# Side-chain swaps in a minibinder against the CRISPR-associated exonuclease Cas4

Cas4 target sequence: MDVFSELYIRGMQVNYYFVCKTKLWLFSHNVSMEHESDLVKLGALLHRSFFGREEKDVVFGPIAIDVVKKGDELEIVEIKKSDKLEKADRYQILYYLYYLSKLGIRARGRISYPKQKRNVEVRLLENEINRIEESLREIQKIVAGEMPKPEYKPYCRKCSYFDFCFCG

Starting 80-residue minibinder: SIAQITLYAQEASKPIVARLELLQQKMSENEGGDPKKMALYKRRLRKLSRMLGRFLEVLQAQGEMTEEDKYWLKFVRSVN

The predicted pose of the binder on its target:
Amino acid sequence: MDVFSELYIRGMQVNYYFVCKTKLWLFSHNVSMEHESDLVKLGALLHRSFFGREEKDVVFGPIAIDVVKKGDELEIVEIKKSDKLEKADRYQILYYLYYLSKLGIRARGRISYPKQKRNVEVRLLENEINRIEESLREIQKIVAGEMPKPEYKPYCRKCSYFDFCFCG
Amino acid sequence: SIAQITLYAQEASKPIVARLELLQQKMSENEGGDPKKMALYKRRLRKLSRMLGRFLEVLQAQGEMTEEDKYWLKFVRSVN
């Protein structure tokens, strides 16, 4: 199945897919405190730009990452506050590497956890491509469907969506 | 774009409204019940209402409010 040809999935959607499908759905439908603030800021920016020069709101593909070119190979760095969800962080950067590989660009990844003084090296291996593509298809299906029923887990108490998911 | 902002606000408003309706149902079912539980529901009602209000104000600014949106904006303002 050719998931890449119809692909417009953000890196945080991949991350949340490995954390909580309800959080993935809410993030994808712009239901968040941080996302709510971004929409208000975008509204204000559009109002101001009415009198400015034409701004081309060009998103450079579905990924937004820091890139450091080192010789003939790019290094993609993702900086994270905590290493508690390392699996999700790893798949997020694997997705970036996958996306770049489909464009013919070789890269390696690094997750930086400055508070924990850790770095995790990530390389796209052949045996992970099928898992990534399956995950992307599942993300598209989840986002297109109804909000998944919230399931309580210990991390929910610290999730920004806690009062949303368990309001009743 | 303006169209994208409107779409985002419309998309986000719907699930928030659904949760507010669920919360209102739970509050009605708890009428005369545990006052600590009612206080918790009221706190969450205010939080969800503030969340909804921000998106509805975007729709109002863009001239894209439905009649249901106008009802909910009035509701949100009465709660907060």
């Amino acid at each position: 199945m050719d998931v890449f040809s119809e692909l417009y999935i953000r890196g945080m959607q991949v991350n949340y897919y490995f954390v909580c499908k309800t959080k993935l759905w809410l993030f994808s439908h712009n239901v968040s405190m941080e996302h709510e603030s971004d929409l208000v800021k975008l509204g204000a920016l559009l109002h101001r730009s009415f009198f400015g020069r034409e701004e081309k709101d060009v998103v450079f593909g579905p990924i937004a990452i820091d890139v450091v070119k080192k010789g003939d190979e790019l290094e993609i760095v993702e900086i994270k506050k905590s290493d508690k969800l390392e699996k999700a962080d790893r798949y997020q950067i694997l997705y970036y590497l996958y996306y770049l590989s489909k464009l013919g660009i070789r890269a390696r990844g690094r997750i930086s956890y400055p508070k924990q003084k850790r770095n995790v090296e990530v390389r796209l291996l052949e045996n992970e491509i099928n898992r990534i593509e399956e995950s992307l298809r599942e993300i598209q299906k989840i986002v297109a469907g109804e909000m998944p029923k919230p399931e309580y887990k210990p991390y929910c108490r610290k999730c920004s969506y806690f009062d949303f998911c368990f309001c009743g | 774009s303006i169209a994208q902002i409107t779409l985002y606000a419309q998309e986000a408003s719907k699930p928030i409204v659904a949760r507010l309706e669920l919360l209102q149902q739970k509050m009605s079912e708890n009428e005369g019940g545990d006052p600590k539980k009612m206080a918790l529901y009221k706190r969450r009602l205010r939080k969800l209402s503030r969340m909804l209000g921000r998106f509805l104000e975007v729709l109002q600014a863009q001239g894209e409010m439905t009649e249901e949106d106008k009802y909910w904006l009035k509701f949100v303002r009465s709660v907060n």

The site brings together two stretches of Cas4, Trp25 to Glu34 and Phe162 to Gly168, which offer hydrophobic side chains, acidic groups and accessible backbone. Binder helices 1 and 2 face this surface.

All structures, gains, losses and neutral effects described here are computational estimates, not measurements. Each round compares one binder swap with the parent sequence, meaning the best design up to that point.

## Round 1: p.Pro15Gly

The p.Pro15Gly swap gives a large predicted loss. In helix 1, Pro15 rests against target Trp25, whereas the glycine variant cannot be placed reliably. Glycine probably sacrifices ring-to-ring packing and loosens the backbone.

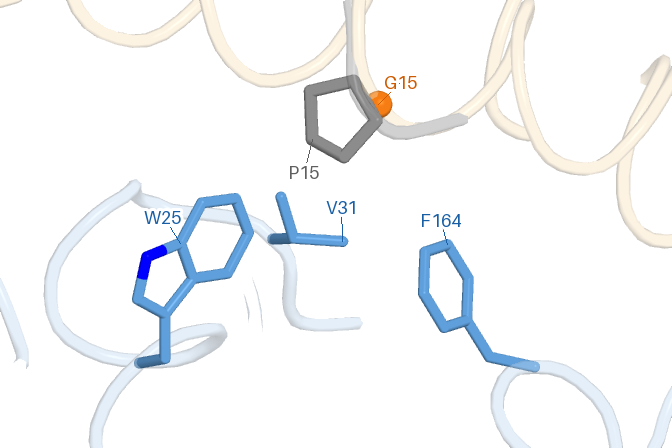
The p.Pro15Gly variant is overlaid on the parent pose, with the old side chain gray, the new residue orange, and target Trp25, Val31 and Phe164 blue. Here and below, any dashes link polar atoms that lie close in one sampled model; only those that persist from model to model count as bonds in the text.

## Round 2: p.Arg50Tyr

Computed binding is essentially unchanged by p.Arg50Tyr, which is not kept. Neither side chain at this helix 2 position holds a lasting target contact. The binder shifts, bringing Pro15 against target Met147 while Tyr41 leaves target Gly168; such exchanges may cancel out.

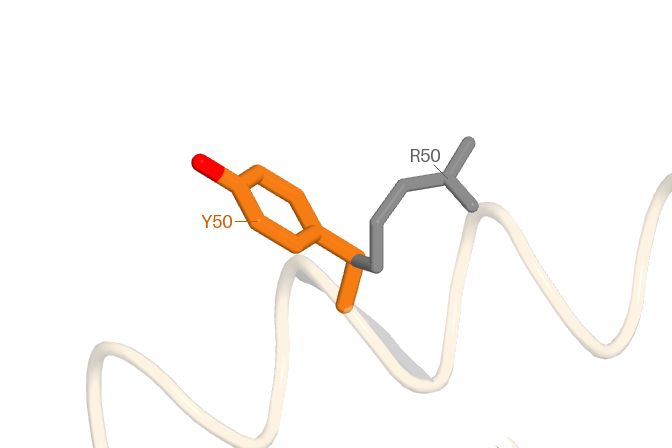
For p.Arg50Tyr, the parent is overlaid on the new pose, with no target residue near enough to draw.

## Round 3: p.Arg54Trp

The p.Arg54Trp swap is predicted to be harmless but no improvement, so the parent sequence stays. Arg54 lies against target Glu36, while tryptophan meets target Asp38 and Leu42, apparently an even trade.

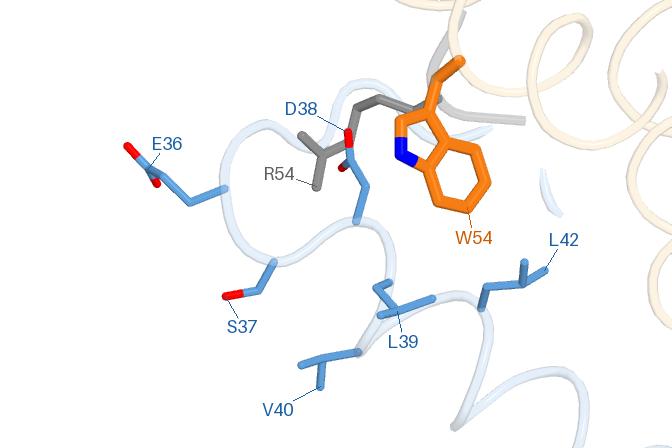
The p.Arg54Trp swap is shown with target Glu36, Asp38, Leu39 and Leu42.

## Round 4: p.Tyr8Phe

With p.Tyr8Phe, the design is predicted to bind far more weakly. Tyr8 in helix 1 contacts target Asn30, and removing just its hydroxyl leaves no dependable pose. A polar role is plausible, although the contacts show no hydrogen bond to explain the loss.

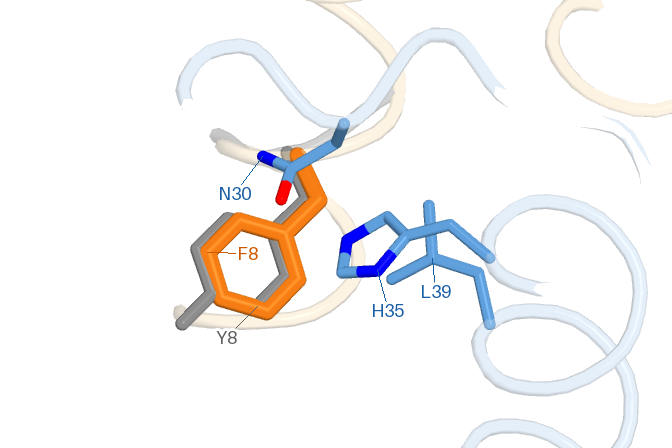
The p.Tyr8Phe variant is laid over the parent pose near target Asn30, His35 and Leu39.

## Round 5: p.Leu23Met

Computed binding goes down with p.Leu23Met. Leu23 in helix 1 sits against target Cys167, and the variant's placement is uncertain. Methionine is also hydrophobic, so leucine's compact, branched shape may be what matters.

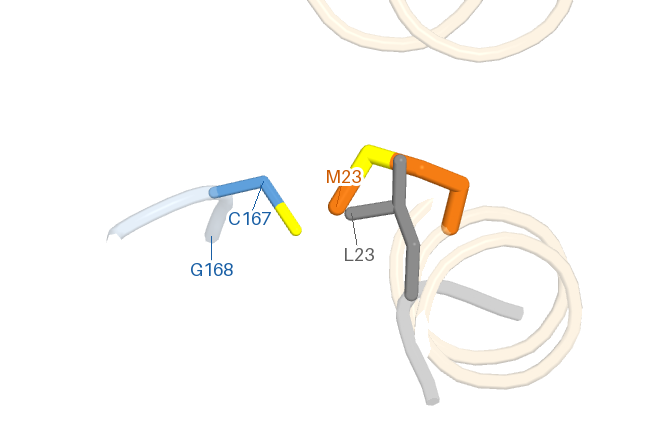
The p.Leu23Met swap appears beside target Cys167 and Gly168.

## Round 6: p.Arg19Phe

The p.Arg19Phe swap is predicted to be very harmful. From helix 1, Arg19 hydrogen-bonds to the backbone of target Phe164 and Cys165 and lies along target Phe164 and Cys167. A phenyl ring cannot donate those bonds, which may explain why no convincing complex emerges.

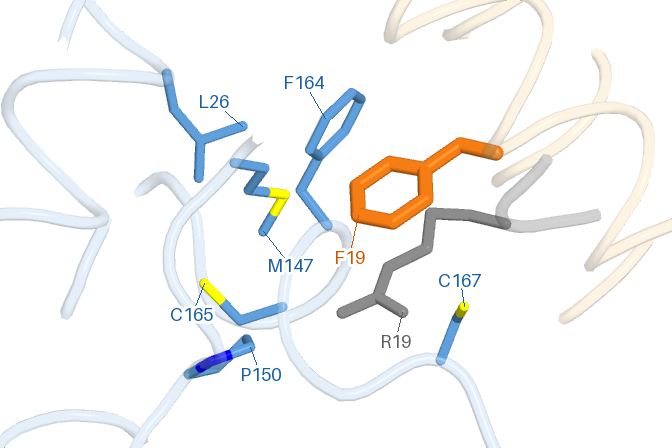
Target Met147, Pro150, Phe164, Cys165 and Cys167 are drawn around p.Arg19Phe.

## Round 7: p.Ala12Trp

A large predicted loss follows p.Ala12Trp. Ala12 in helix 1 only grazes target His29, Asn30 and Val31, and the variant has no well-defined pose. There is probably too little room for an indole.

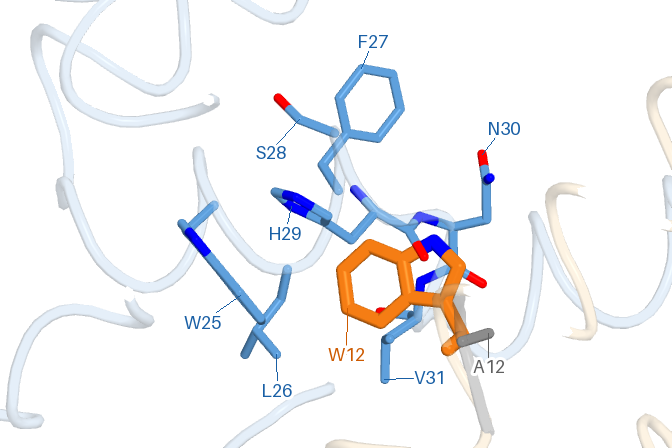
The p.Ala12Trp variant is superimposed on the parent pose beside target Trp25 through Val31.

## Round 8: p.Ile2Thr

The p.Ile2Thr swap is predicted to be neutral and is not carried forward. Ile2 brushes target Leu46, and threonine makes no persistent contact, suggesting that this tip of helix 1 contributes little.

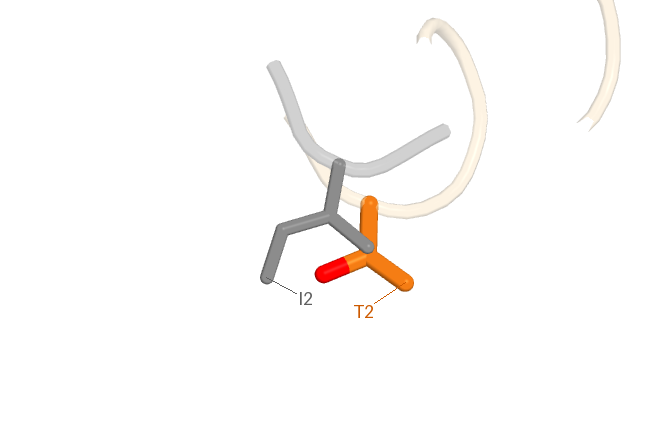
For p.Ile2Thr, the parent is laid over the new pose, with no target residue in drawing range.

## Round 9: p.Leu23Tyr

Computed binding goes down sharply with p.Leu23Tyr. Leucine's packing against target Cys167 gives way to an unresolved binding mode. Together with the methionine result, this suggests a spot that tolerates extra length poorly and aromatic bulk even less.

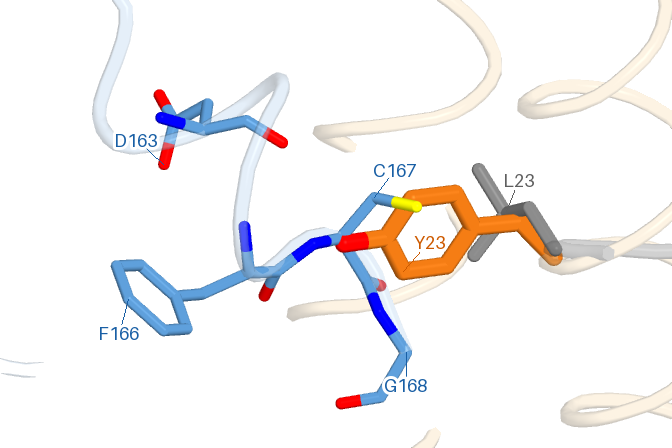
The p.Leu23Tyr variant is overlaid on the parent pose near target Phe166, Cys167 and Gly168.

## Round 10: p.Tyr41Leu

The p.Tyr41Leu variant is predicted to bind more weakly. Tyr41 in helix 2 touches target Gly168, and with leucine the pose becomes doubtful. That contact disappears without penalty in round 2, so it does not fully explain this result.

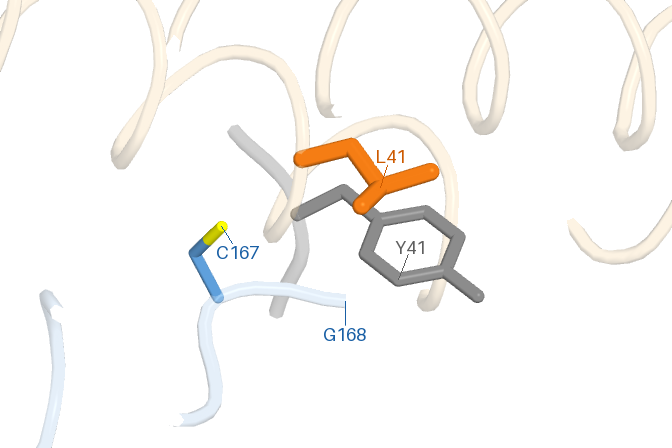
The p.Tyr41Leu swap is shown with target Cys167 and Gly168.

## Round 11: p.Met51Lys

For p.Met51Lys, the predicted loss is large. Met51 in helix 2 nestles against target Val31, Ser32 and Met33, while the lysine variant finds no reliable placement. Burying a charge in this largely nonpolar patch is the likely cost.

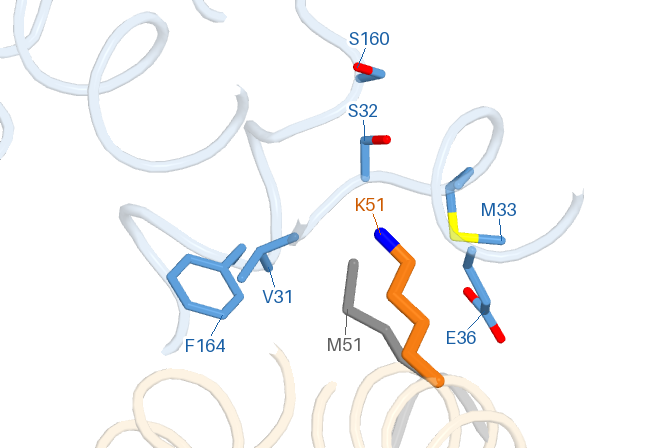
The p.Met51Lys variant is set on the parent pose among target Val31, Ser32, Met33 and Phe164.

## Round 12: p.Phe55Asp

Computed binding stays about level with p.Phe55Asp, and the starting design remains the parent sequence. Phe55 in helix 2 leans on target Leu39, whereas aspartate merely skims target His29 in a shifted pose. New packing, including binder Tyr8 against target His29 and Val143, may offset losses such as Arg19's hydrogen bond to target Cys165.

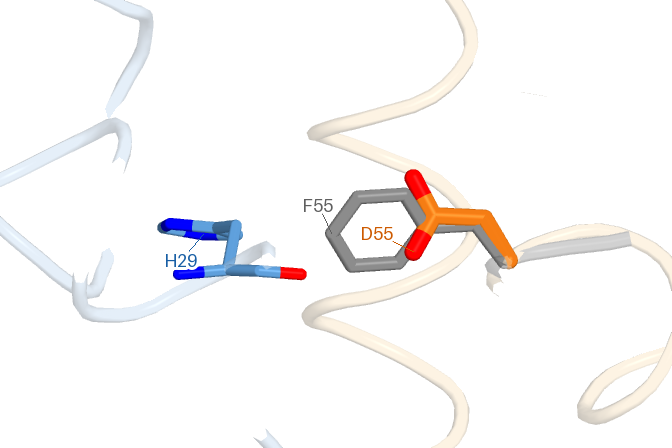
For p.Phe55Asp, the parent is overlaid on the new pose beside target His29.

## Round 13: p.Leu48Ile

The p.Leu48Ile swap gives a large predicted gain and enters the parent sequence. In helix 2, leucine contacts target Phe164 and Cys167, while isoleucine here contacts only Phe164.

Elsewhere, binder Tyr8 reaches target His29, Pro15 meets target Met147, and Arg44 hydrogen-bonds to the target Cys167 backbone, although Lys47 stops packing against target Asp163. Moving the side-chain branch closer to the backbone may seat both helices better. However, the same new contacts appear in the neutral round 2, so they alone cannot account for the gain.

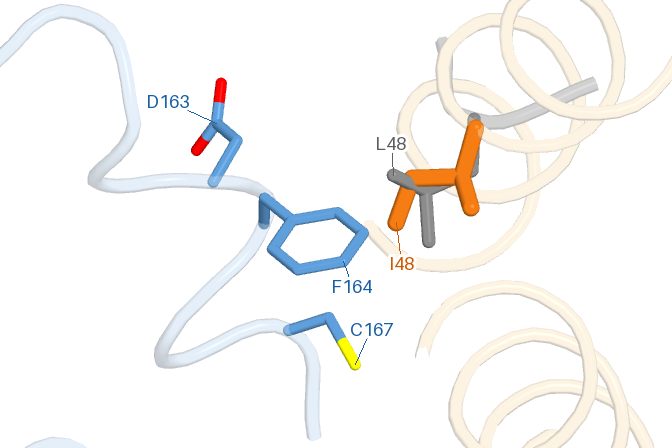
Target Asp163, Phe164 and Cys167 are drawn around p.Leu48Ile.

## Round 14: p.Ala12Gln

The p.Ala12Gln swap is predicted to be strongly harmful. Ala12 now lightly touches target Trp25, His29 and Val31, and glutamine leaves the complex poorly defined. Since glutamine and tryptophan differ so much chemically, size seems to be the shared problem.

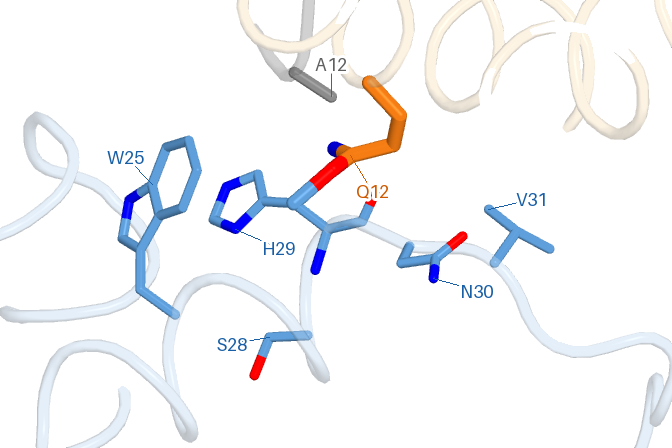
The p.Ala12Gln swap appears with target Trp25, His29 and Val31.

## Round 15: p.Arg19Leu

With p.Arg19Leu, computed binding goes down steeply. Arg19 still bonds to the backbone of target Phe164 and Cys165 in the parent sequence, and the variant yields no trustworthy pose. As with phenylalanine, hydrophobic surface appears unable to replace arginine's reach and hydrogen-bond donors.

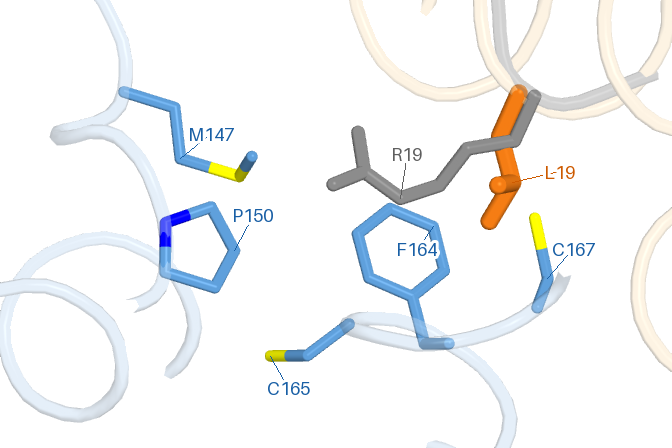
The p.Arg19Leu variant is laid over the parent pose near target Phe164, Cys165 and Cys167.

## Round 16: p.Ile5Gln

The p.Ile5Gln swap is predicted to be helpful and is carried forward. Although Ile5 contacts target Leu42 and Leu46 in the starting design, it has no stable partner in the current parent sequence, and glutamine finds none either. Binder Leu22 newly touches target Gly168. A polar residue may suit this part of helix 1, but the contacts offer no direct explanation.

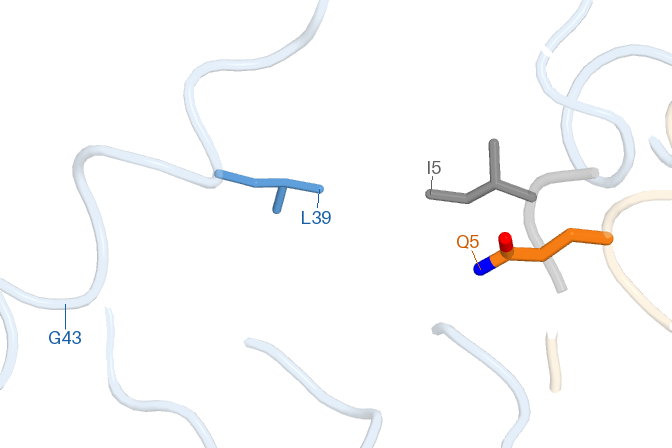
The p.Ile5Gln swap is shown with target Leu39 and Gly43.

## Round 17: p.Phe55Gln

The p.Phe55Gln variant is predicted to bind more tightly and is kept. Phe55, by now resting against target His29 and Val31, gives way to a glutamine that hydrogen-bonds to the target Asn30 backbone. A neutral amide may suit this loop better than the shorter, charged aspartate, though that swap has a different parent sequence.

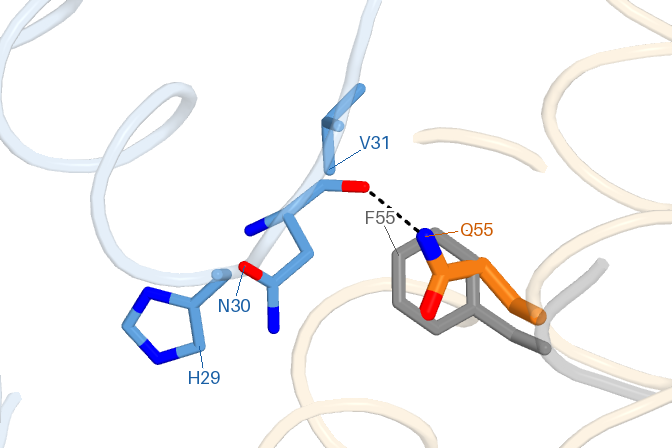
The p.Phe55Gln swap appears beside target His29, Asn30 and Val31.

## The design combining p.Ile5Gln, p.Leu48Ile and p.Phe55Gln

Best design overall: SIAQQTLYAQEASKPIVARLELLQQKMSENEGGDPKKMALYKRRLRKISRMLGRQLEVLQAQGEMTEEDKYWLKFVRSVN

This design has a confidently modelled interface and is predicted to bind far more tightly than the starting one.

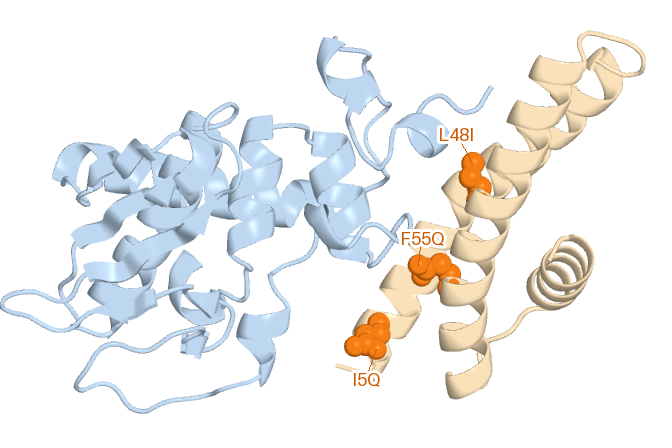
The whole complex shows Cas4 in pale blue and the binder in pale orange, with p.Ile5Gln, p.Leu48Ile and p.Phe55Gln as orange spheres.

## What Cas4 wants from a binder

On binder helix 1, the predictions favor tyrosine at 8 against target His29 and Val143, a small residue at 12, and proline at 15 against target Trp25 and Met147. They also favor arginine at 19 to bond with the target backbone, and leucine at 23 against target Cys167.

On helix 2, they favor isoleucine at 48 and methionine at 51 around target Phe164, with glutamine at 55 bonding to the target Asn30 backbone. Binder Arg43, Arg44 and Lys47 form modelled salt bridges with target Asp163, and Ile16 covers target Val31 and Phe164, although no swap tests these positions.

Glutamine at binder position 5 and tyrosine at 41 are preferred for less clear reasons, while 2, 50 and 54 tolerate the swaps tried. The predictions argue against bulk at 12, longer side chains at 23, hydrophobic replacements at 19, glycine at 15, lysine at 51, and removal of the Tyr8 hydroxyl.